A lysine on a strand of the target, flanked by a leucine on one side and two phenylalanines on the other, stood out as a positive charge in an otherwise hydrophobic stretch. The target was a glycosyltransferase 2-like domain-containing protein from Flavobacteriaceae, and the binder was a nanobody. All the structures and binding effects described here were computed, and none was measured in an experiment.

Target sequence: MNVIISFTTIPSRIGKIKPMIESICNQTLKPDSIILWLPKVYKRIQRETIIPDFIKNAPIKIKLCDDVGPFTKLYYSLKQEWDNKETLIVTVDDDVYYPPKFLKTLLKYAKKYPDKAIGYRGRILKDKCDYSTSLKFFGSPSRKPLQVDIITGTWGAAYRVKFFDLDIFNDEIIKSNFMVDDIWITGNLAKNGVERIILKNVGVRLINDIHDIDPLWKINKESNNNNKLLEYFKGII

Starting nanobody: EVQLVESGGGLVQAGGSLRLSCVASGIDFAGHQFAWYRQPPGNERDWVATINKTVTLYADSVKGRFTVSRDNAKNTLYLQMNSLEPEDTATYYCWDVDGQIWGQGTLVTVSS

This is the structural model for those sequences.
């Protein structure tokens, strides 16, 4: 099984993500590749003086792309691997520490549950069209994986390319819902009959010094886009 | 200073009932999601129930017997425990999901 770690970052953070880079590069189980997707707005950054040496010298492939918001960390790896349906794409975040056995544990569960999307944070919705009815879970509350309605992509998630059809690349919906990638990904999984589970946390934790730089939660907090996208998936999630 | 203080634990006979309270201070209680956990002697903490504004979710082992509720005016989270069994013996903790803060716990002992 081909295993890809996939992530993105922003200009204000890229110089400070060394702890995260070291954590994904020091896994006891090595992925087949680690890919940093950099939106094209960072073209000047990639011109030698801006990309830090700790990234340039790491076993990380750096690829330019168009910006599709937080979804950037999954979108382009899905496109790249589209013909390799059994590829496992592990999305990670630039503001998170990943303990040495993170990938090994995640891959263990991906093999045990080959037809399920796997994350570490998620939500259960009482009303599937009203995001305000969601219960938040920061890791499964027990040793058993928890089935959730939405994987909220933070702390890591694992998806097989075969879980998606071409609808995942609907650029109109993605652009209209730029900051609501979790519901877009989850709705497409649900449409294809793919269950979503979350695991108990294995020591994954935020790096506050990085997390506090331009946090996306402040941008999305006052938006009603969550409910609009839930309505789009009415009867499916 | 943020604090969660549990109370209401004690000794109870099997089949009995007990109501636990968790009083919060120093937080926006009404806006936060809370949970109850329990730690049986010599074991890890197990999830019991979760509540946000009006939505609740229960572990299978307590569903139908336990009820979580909240009083936002009093900044208090409750756990009503009915039909108690010896297996319910544990230290019970409240957990502020948004604040990531544990209470200190209250011991419940269910005797046969």
């Amino acid at each position: 099984m081909n295993v890809i770690i996939s992530f993105t970052t922003i200009p204000s953070r890229i110089g400070k993500i060394k702890p995260m880079i070291e954590s994904i590069c020091n896994q006891t189980l090595k992925p087949d590749s680690i890919i940093l997707w950099l939106p094209k707005v960072y073209k000047r950054i990639q011109r030698e003086t801006i990309i830090p040496d700790f990234i340039k010298n790491a076993p990380i492939k750096i690829k330019l792309c168009d910006d599709v918001g937080p979804f950037t960390k999954l979108y382009y790896s899905l496109k790249q691997e589209w013909d390799n349906k059994e590829t496992l794409i592990v999305t990670v975040d630039d503001d998170v520490y990943y303990p040495p056995k993170f990938l090994k544990t995640l891959l263990k569960y991906a093999k045990k549950y080959p037809d399920k999307a796997i994350g570490y944070r998620g939500r259960i919705l009482k009303d599937k069209c009203d995001y305000s009815t969601s219960l938040k879970f920061f890791g499964s509350p027990s040793r058993k994986p928890l089935q959730v309605d939405i994987i909220t992509g933070t702390w890591g998630a694992a998806y097989r390319v075969k879980f998606f059809d071409l609808d995942i690349f609907n650029d109109e919906i993605i652009k209209s819902n730029f900051m609501v990638d979790d519901i877009w990904i989850t709705g497409n999984l649900a449409k294809n009959g793919v269950e979503r589970i979350i695991l108990k946390n294995v020591g994954v934790r935020l790096i506050n010094d990085i997390h506090d730089i331009d946090p996306l939660w402040k941008i999305n907090k006052e938006s009603n886009n969550n409910n609009k996208l839930l309505e789009y998936f009415k009867g499916i999630i | 200073e943020v604090q969660l203080v549990e109370s209401g634990g004690g000794l109870v006979q099997a089949g009995g009932s007990l109501r636990l309270s968790c009083v919060a201070s120093g937080i926006d209680f009404a806006g936060h999601q809370f949970a109850w956990y329990r730690q049986p002697p010599g074991n890890e903490r197990d999830w019991v129930a979760t509540i946000n504004k009006t939505v609740t979710l229960y572990a299978d082992s307590v569903k139908g017997r336990f009820t979580v509720s909240r009083d936002n005016a009093k900044n208090t989270l409750y756990l009503q425990m009915n039909s108690l069994e010896p297996e319910d013996t544990a230290t019970y903790y409240c957990w502020d999901v948004d604040g990531q803060i544990w209470g200190q716990g209250t011991l419940v002992t269910v005797s046969s």

Residues are numbered sequentially along each chain, not by an antibody scheme. In the starting model, the nanobody's Gln33 in CDR1 lay against the target's Leu135 and Lys136. From CDR2, Asn52, Val55 and Leu57 gathered around Leu135, while Val97, Asp98 and Gln100 of CDR3 covered the target's Lys136 and Phe138. In the nanobody framework, Trp47 rested on the target's Pro141, and Glu44 formed salt bridges with the target's Arg143 and Lys200.

The first variant changed the nanobody's aspartate 98 to tryptophan. This CDR3 aspartate had formed a salt bridge with the target's Lys136. Predicted affinity fell sharply relative to the starting design. The variant could not be placed reliably on the target, so its contacts were unknown, but a bulky neutral ring presumably could not replace a carboxylate as the lysine's partner.

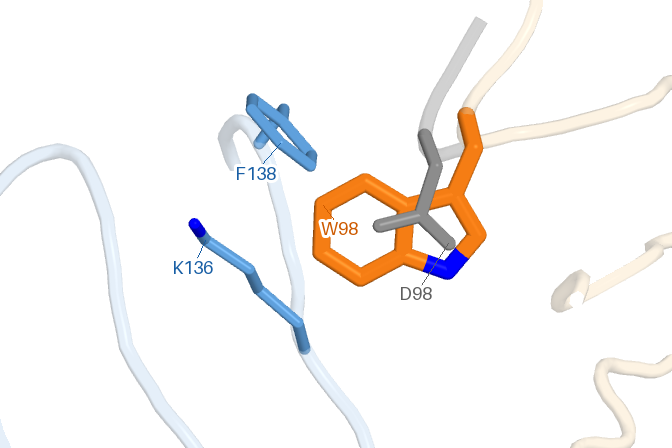
Aspartate 98 to tryptophan, with the old side chain in gray, the new one in orange, and the target's Lys136 and Phe138 in blue. Throughout, dashed lines are the polar contacts of just the one model drawn; the description keeps to bonds found in a majority of the models.

In CDR1, the next substitution was glutamine 33 to tyrosine. The glutamine had packed against the target's Leu135 and Lys136 and hydrogen-bonded to the lysine's backbone. The result was a large predicted loss, and no trustworthy binding mode emerged. A slim, flexible amide is well suited to reaching a strand's backbone, and a rigid aromatic ring probably could not make the same bond in the same space.

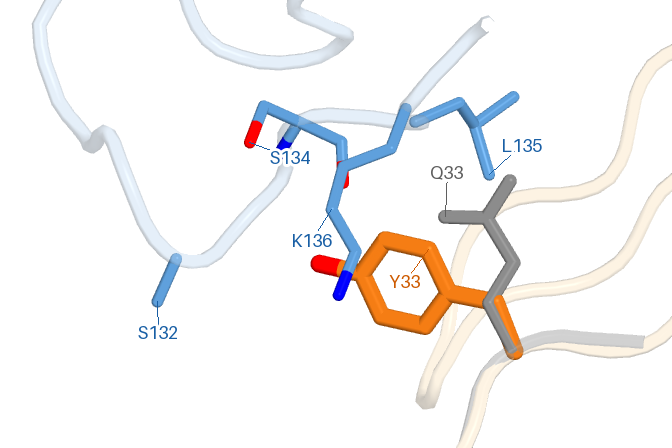
Glutamine 33 to tyrosine, overlaid on the earlier design's pose, with the target's Ser132, Ser134, Leu135 and Lys136.

Two CDR3 substitutions came together, valine 97 to threonine and aspartate 98 to serine. The valine had leaned on the target's Phe138, next to the aspartate's salt bridge with Lys136. Computed binding went down steeply, leaving the nanobody's position uncertain. Threonine made a hydrophobic side chain more polar and serine removed a charge, so either or both could have been responsible.

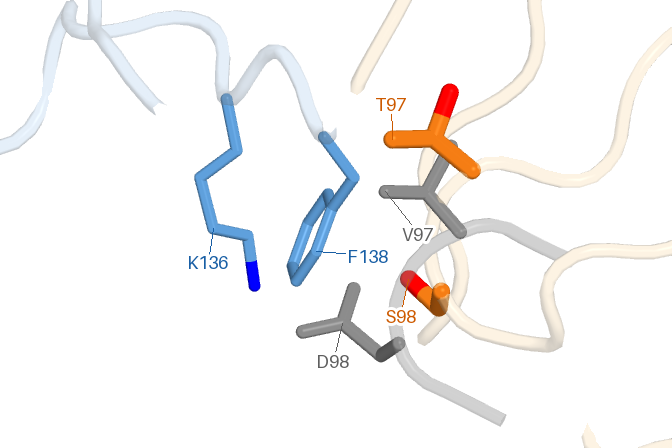
Valine 97 to threonine and aspartate 98 to serine, beside the target's Lys136 and Phe138.

Still on the starting design, a variant changed isoleucine 51 to valine in CDR2, where the isoleucine only grazed the target's Leu135. Predicted affinity was essentially unchanged, and the substitution was not kept. Valine made the same marginal contact, suggesting that isoleucine's extra carbon contributed little.

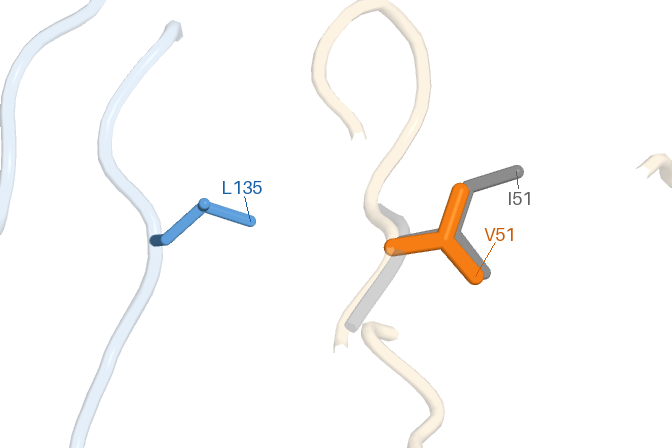
Isoleucine 51 to valine, near the target's Leu135.

Next door came threonine 50 to serine. The nanobody's threonine had lightly brushed the target's Leu135 and Phe137. Computed binding stayed about level, so the starting design remained the running best. Serine brushed the same residues, and the missing methyl group had apparently provided little packing.

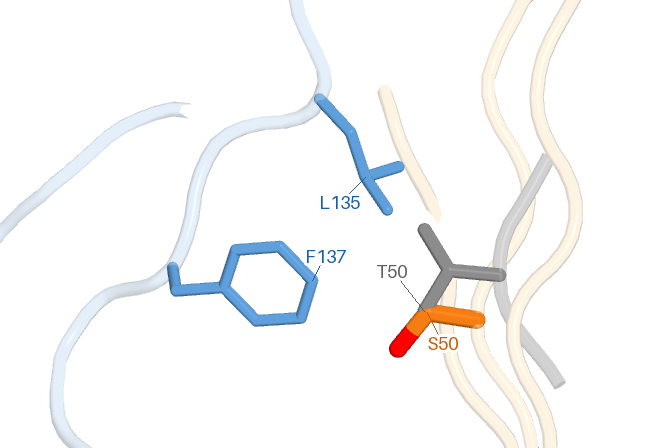
Threonine 50 to serine, with the target's Leu135 and Phe137.

Another variant changed threonine 50 to asparagine, at the same faint contact with the target's Leu135 and Phe137. Predicted affinity rose, and this became the running best. Asparagine packed against both residues, probably because its longer side chain reached across a gap that threonine and serine left open. Contacts also shifted elsewhere. The nanobody's Trp47 moved from the target's Pro141 to Phe137, its Val97 picked up Lys136, and its Glu44 traded the Lys200 salt bridge for contact with the target's Ser142.

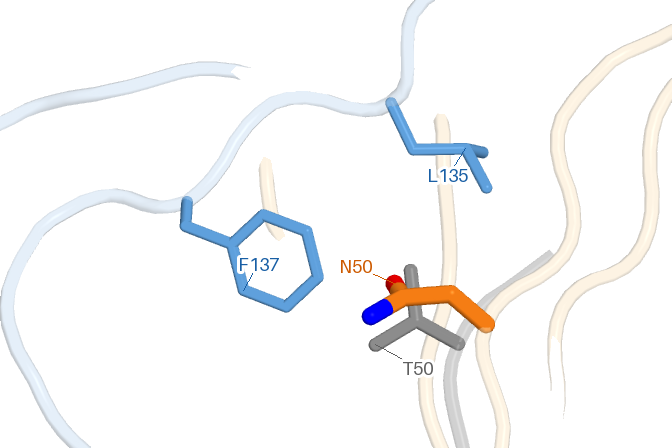
Threonine 50 to asparagine, with the target's Leu135 and Phe137.

With Asn50 carried forward, the next substitution was aspartate 98 to glutamate, at the salt bridge to the target's Lys136. The predicted effect was negative. Glutamate preserved the bridge, but the neighbouring nanobody residue Val97 lost its contact with that lysine. Charge alone therefore seemed insufficient, and the extra methylene may have nudged CDR3 out of its close fit.

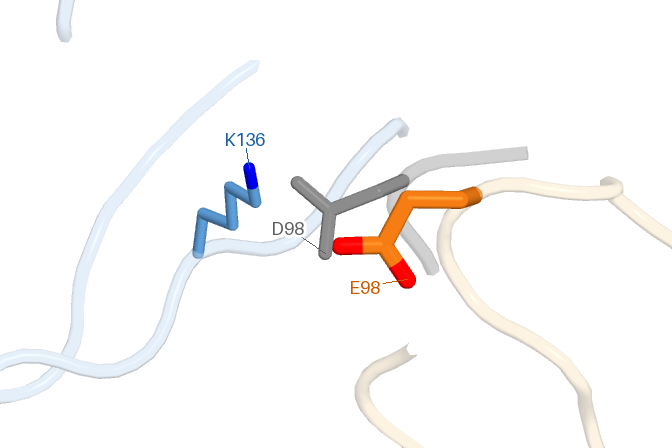
Aspartate 98 to glutamate, opposite the target's Lys136.

Back in CDR2, a variant changed threonine 56 to arginine. The threonine had been linked to the target's Lys126 through a backbone hydrogen bond. This substitution was expected to reduce affinity. Arginine found no lasting partner, and the nanobody's Glu44 and Val97 lost their contacts with the target's Ser142 and Lys136, respectively. Repulsion between the new positive charge and Lys126 was a plausible cause.

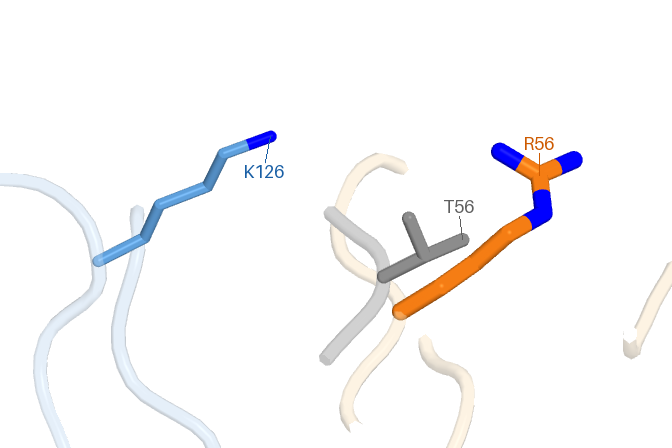
Threonine 56 to arginine, near the target's Lys126.

Leucine 57 to valine in CDR2 was then paired with valine 97 to threonine in CDR3. In the running best, the leucine sat against the target's Ile124 and Leu135, and the valine against Lys136 and Phe138. Predicted affinity fell a long way, and the model gave no dependable arrangement of the complex. Shortening one hydrophobic side chain and adding a hydroxyl to another could each have weakened packing, but their effects could not be separated.

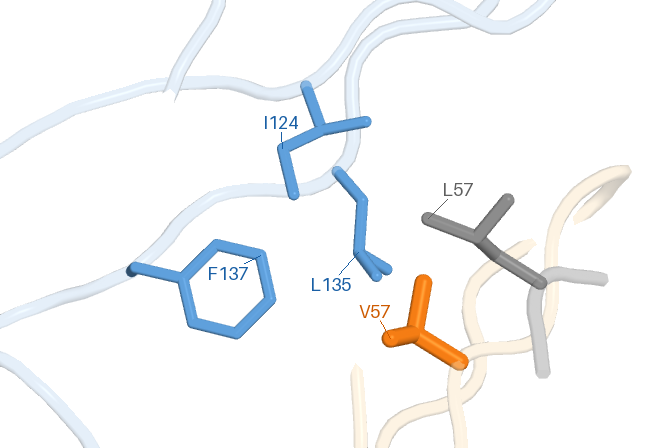
Leucine 57 to valine, with the target's Ile124, Leu135 and Phe137.

A single substitution followed, valine 97 to aspartate, at the CDR3 position touching the target's Lys136 and Phe138. It brought a large predicted loss, with no convincing placement of the nanobody. Although a lysine was nearby, a carboxylate is costly to strip of water and was probably a poor neighbour for the phenylalanine ring.

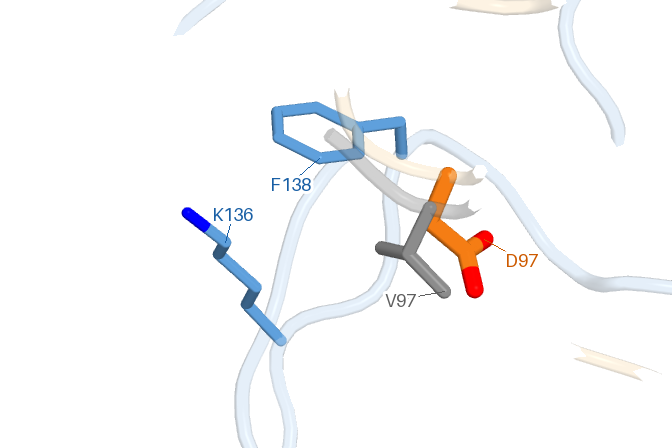
Valine 97 to aspartate, beside the target's Lys136 and Phe138.

The next variant changed threonine 54 to aspartate, at a CDR2 position with no consistent target contact. Computed binding went up, and Asp54 joined Asn50 in the running best. The aspartate made no consistent contact either, so direct interactions did not explain the gain. Elsewhere, the nanobody's Glu44 left the target's Ser142 and regained Lys200, its Trp47 returned from Phe137 to Pro141, and its Asn52 stopped packing against Leu135. Longer-range attraction to this lysine-rich surface, or a change in loop shape, might have contributed.

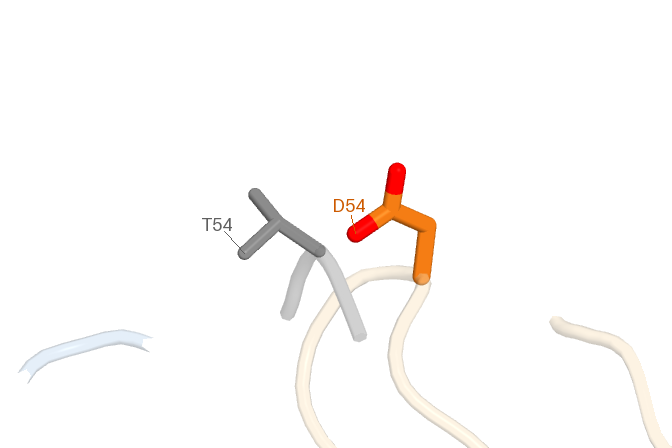
Threonine 54 to aspartate, with no target residue close enough to be drawn.

On that background, asparagine 50 to threonine was combined with asparagine 52 to tyrosine. The nanobody's Asn50 had been touching the target's Phe137, while its Asn52 hydrogen-bonded to the backbone of the target's Ser134. The pair gave a predicted gain and became the running best. The restored Thr50 again only skimmed Leu135 and Phe137, and Tyr52 lay against the target's Thr133 without the former hydrogen bond. The ring's broad surface may have outweighed the lost contacts, although tyrosine was never tried alone and the credit belonged to the pair.

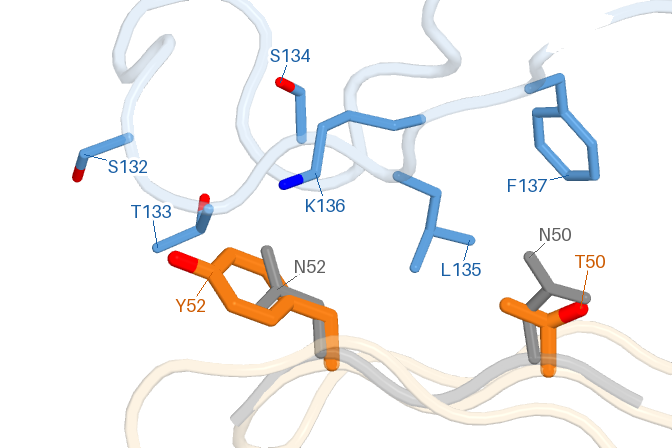
Asparagine 52 to tyrosine and asparagine 50 to threonine, along the target's stretch from Ser132 to Phe137.

Also in CDR2, tyrosine 52 to leucine came with leucine 57 to isoleucine. The tyrosine had contacted the target's Thr133, and Leu57 had spanned the target's Leu135 and Phe137. The predicted effect was strongly negative. Both new side chains settled on Leu135, giving up the contacts with Thr133 and Phe137. This narrower coverage may have explained the loss, though neither substitution could be blamed individually.

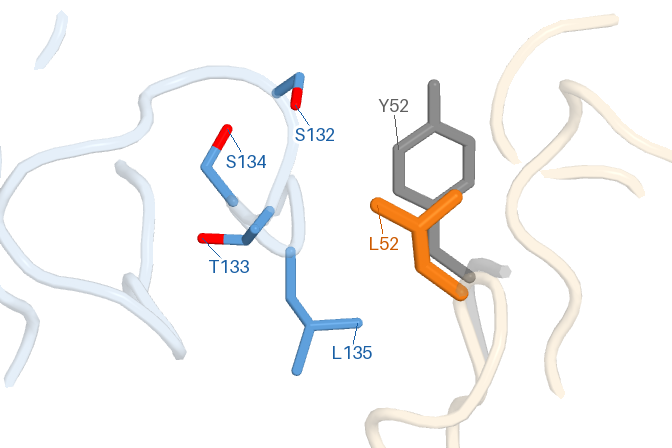
Tyrosine 52 to leucine, with the target's Ser132, Thr133, Ser134 and Leu135.

In CDR3, a variant changed aspartate 98 to arginine, replacing the salt-bridge partner of the target's Lys136. Computed binding went down by a wide margin. Arginine held no stable contact with the target, as would be expected if attraction to the lysine had turned into repulsion. Together with the other variants at this position, that suggested a preference for a side chain both acidic and short.

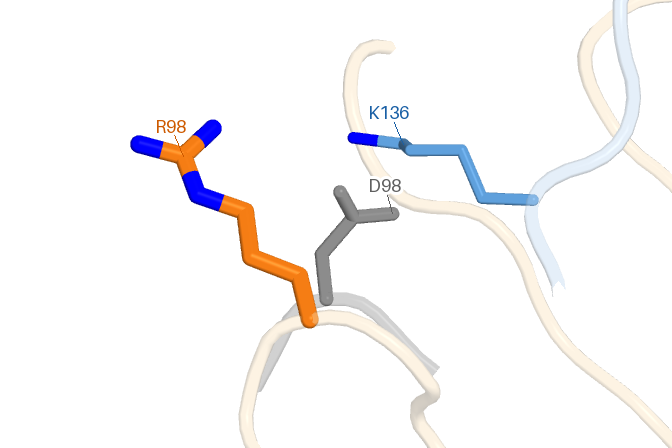
Aspartate 98 to arginine, opposite the target's Lys136.

The best design overall carried asparagine 52 to tyrosine and threonine 54 to aspartate, with position 50 back at its original threonine. Its predicted affinity was far above that of the starting nanobody, although the interface was modelled with only moderate confidence.

Final nanobody: EVQLVESGGGLVQAGGSLRLSCVASGIDFAGHQFAWYRQPPGNERDWVATIYKDVTLYADSVKGRFTVSRDNAKNTLYLQMNSLEPEDTATYYCWDVDGQIWGQGTLVTVSS

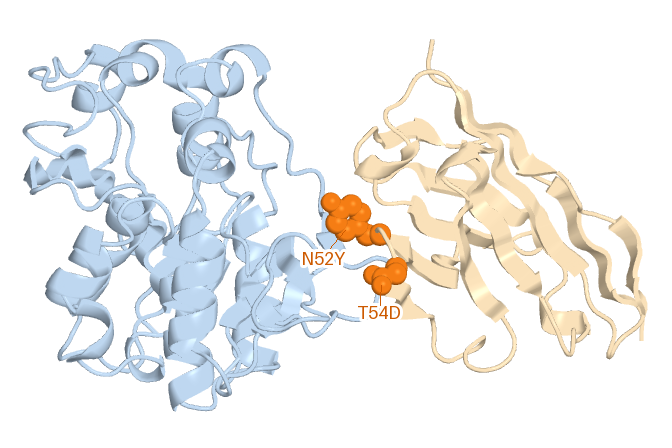
The whole final complex, with the target in pale blue, the nanobody in pale orange, and the side chains that differ from the start as orange spheres.

For this target, the predictions favored a binder that covered the strand from Leu135 to Phe138 and complemented the positive charges on and around it. On the nanobody, that meant a short acid at position 98 for the target's Lys136, glutamine at 33 for that lysine's backbone, a small hydrophobic valine at 97 for Phe138, and leucine at 57 across Leu135 and Phe137, though position 57 was only varied alongside other substitutions. The nanobody's Glu44, Trp47 and Val55 completed the interface but were never varied. In CDR2, the predictions also favored aspartate at 54 and tyrosine at 52 together with threonine at 50, while small trims at 50 and 51 made little difference. They argued against arginine at 56 or 98, a longer or uncharged side chain at 98, a bulky ring at 33, and an acid at the hydrophobic contact made by position 97.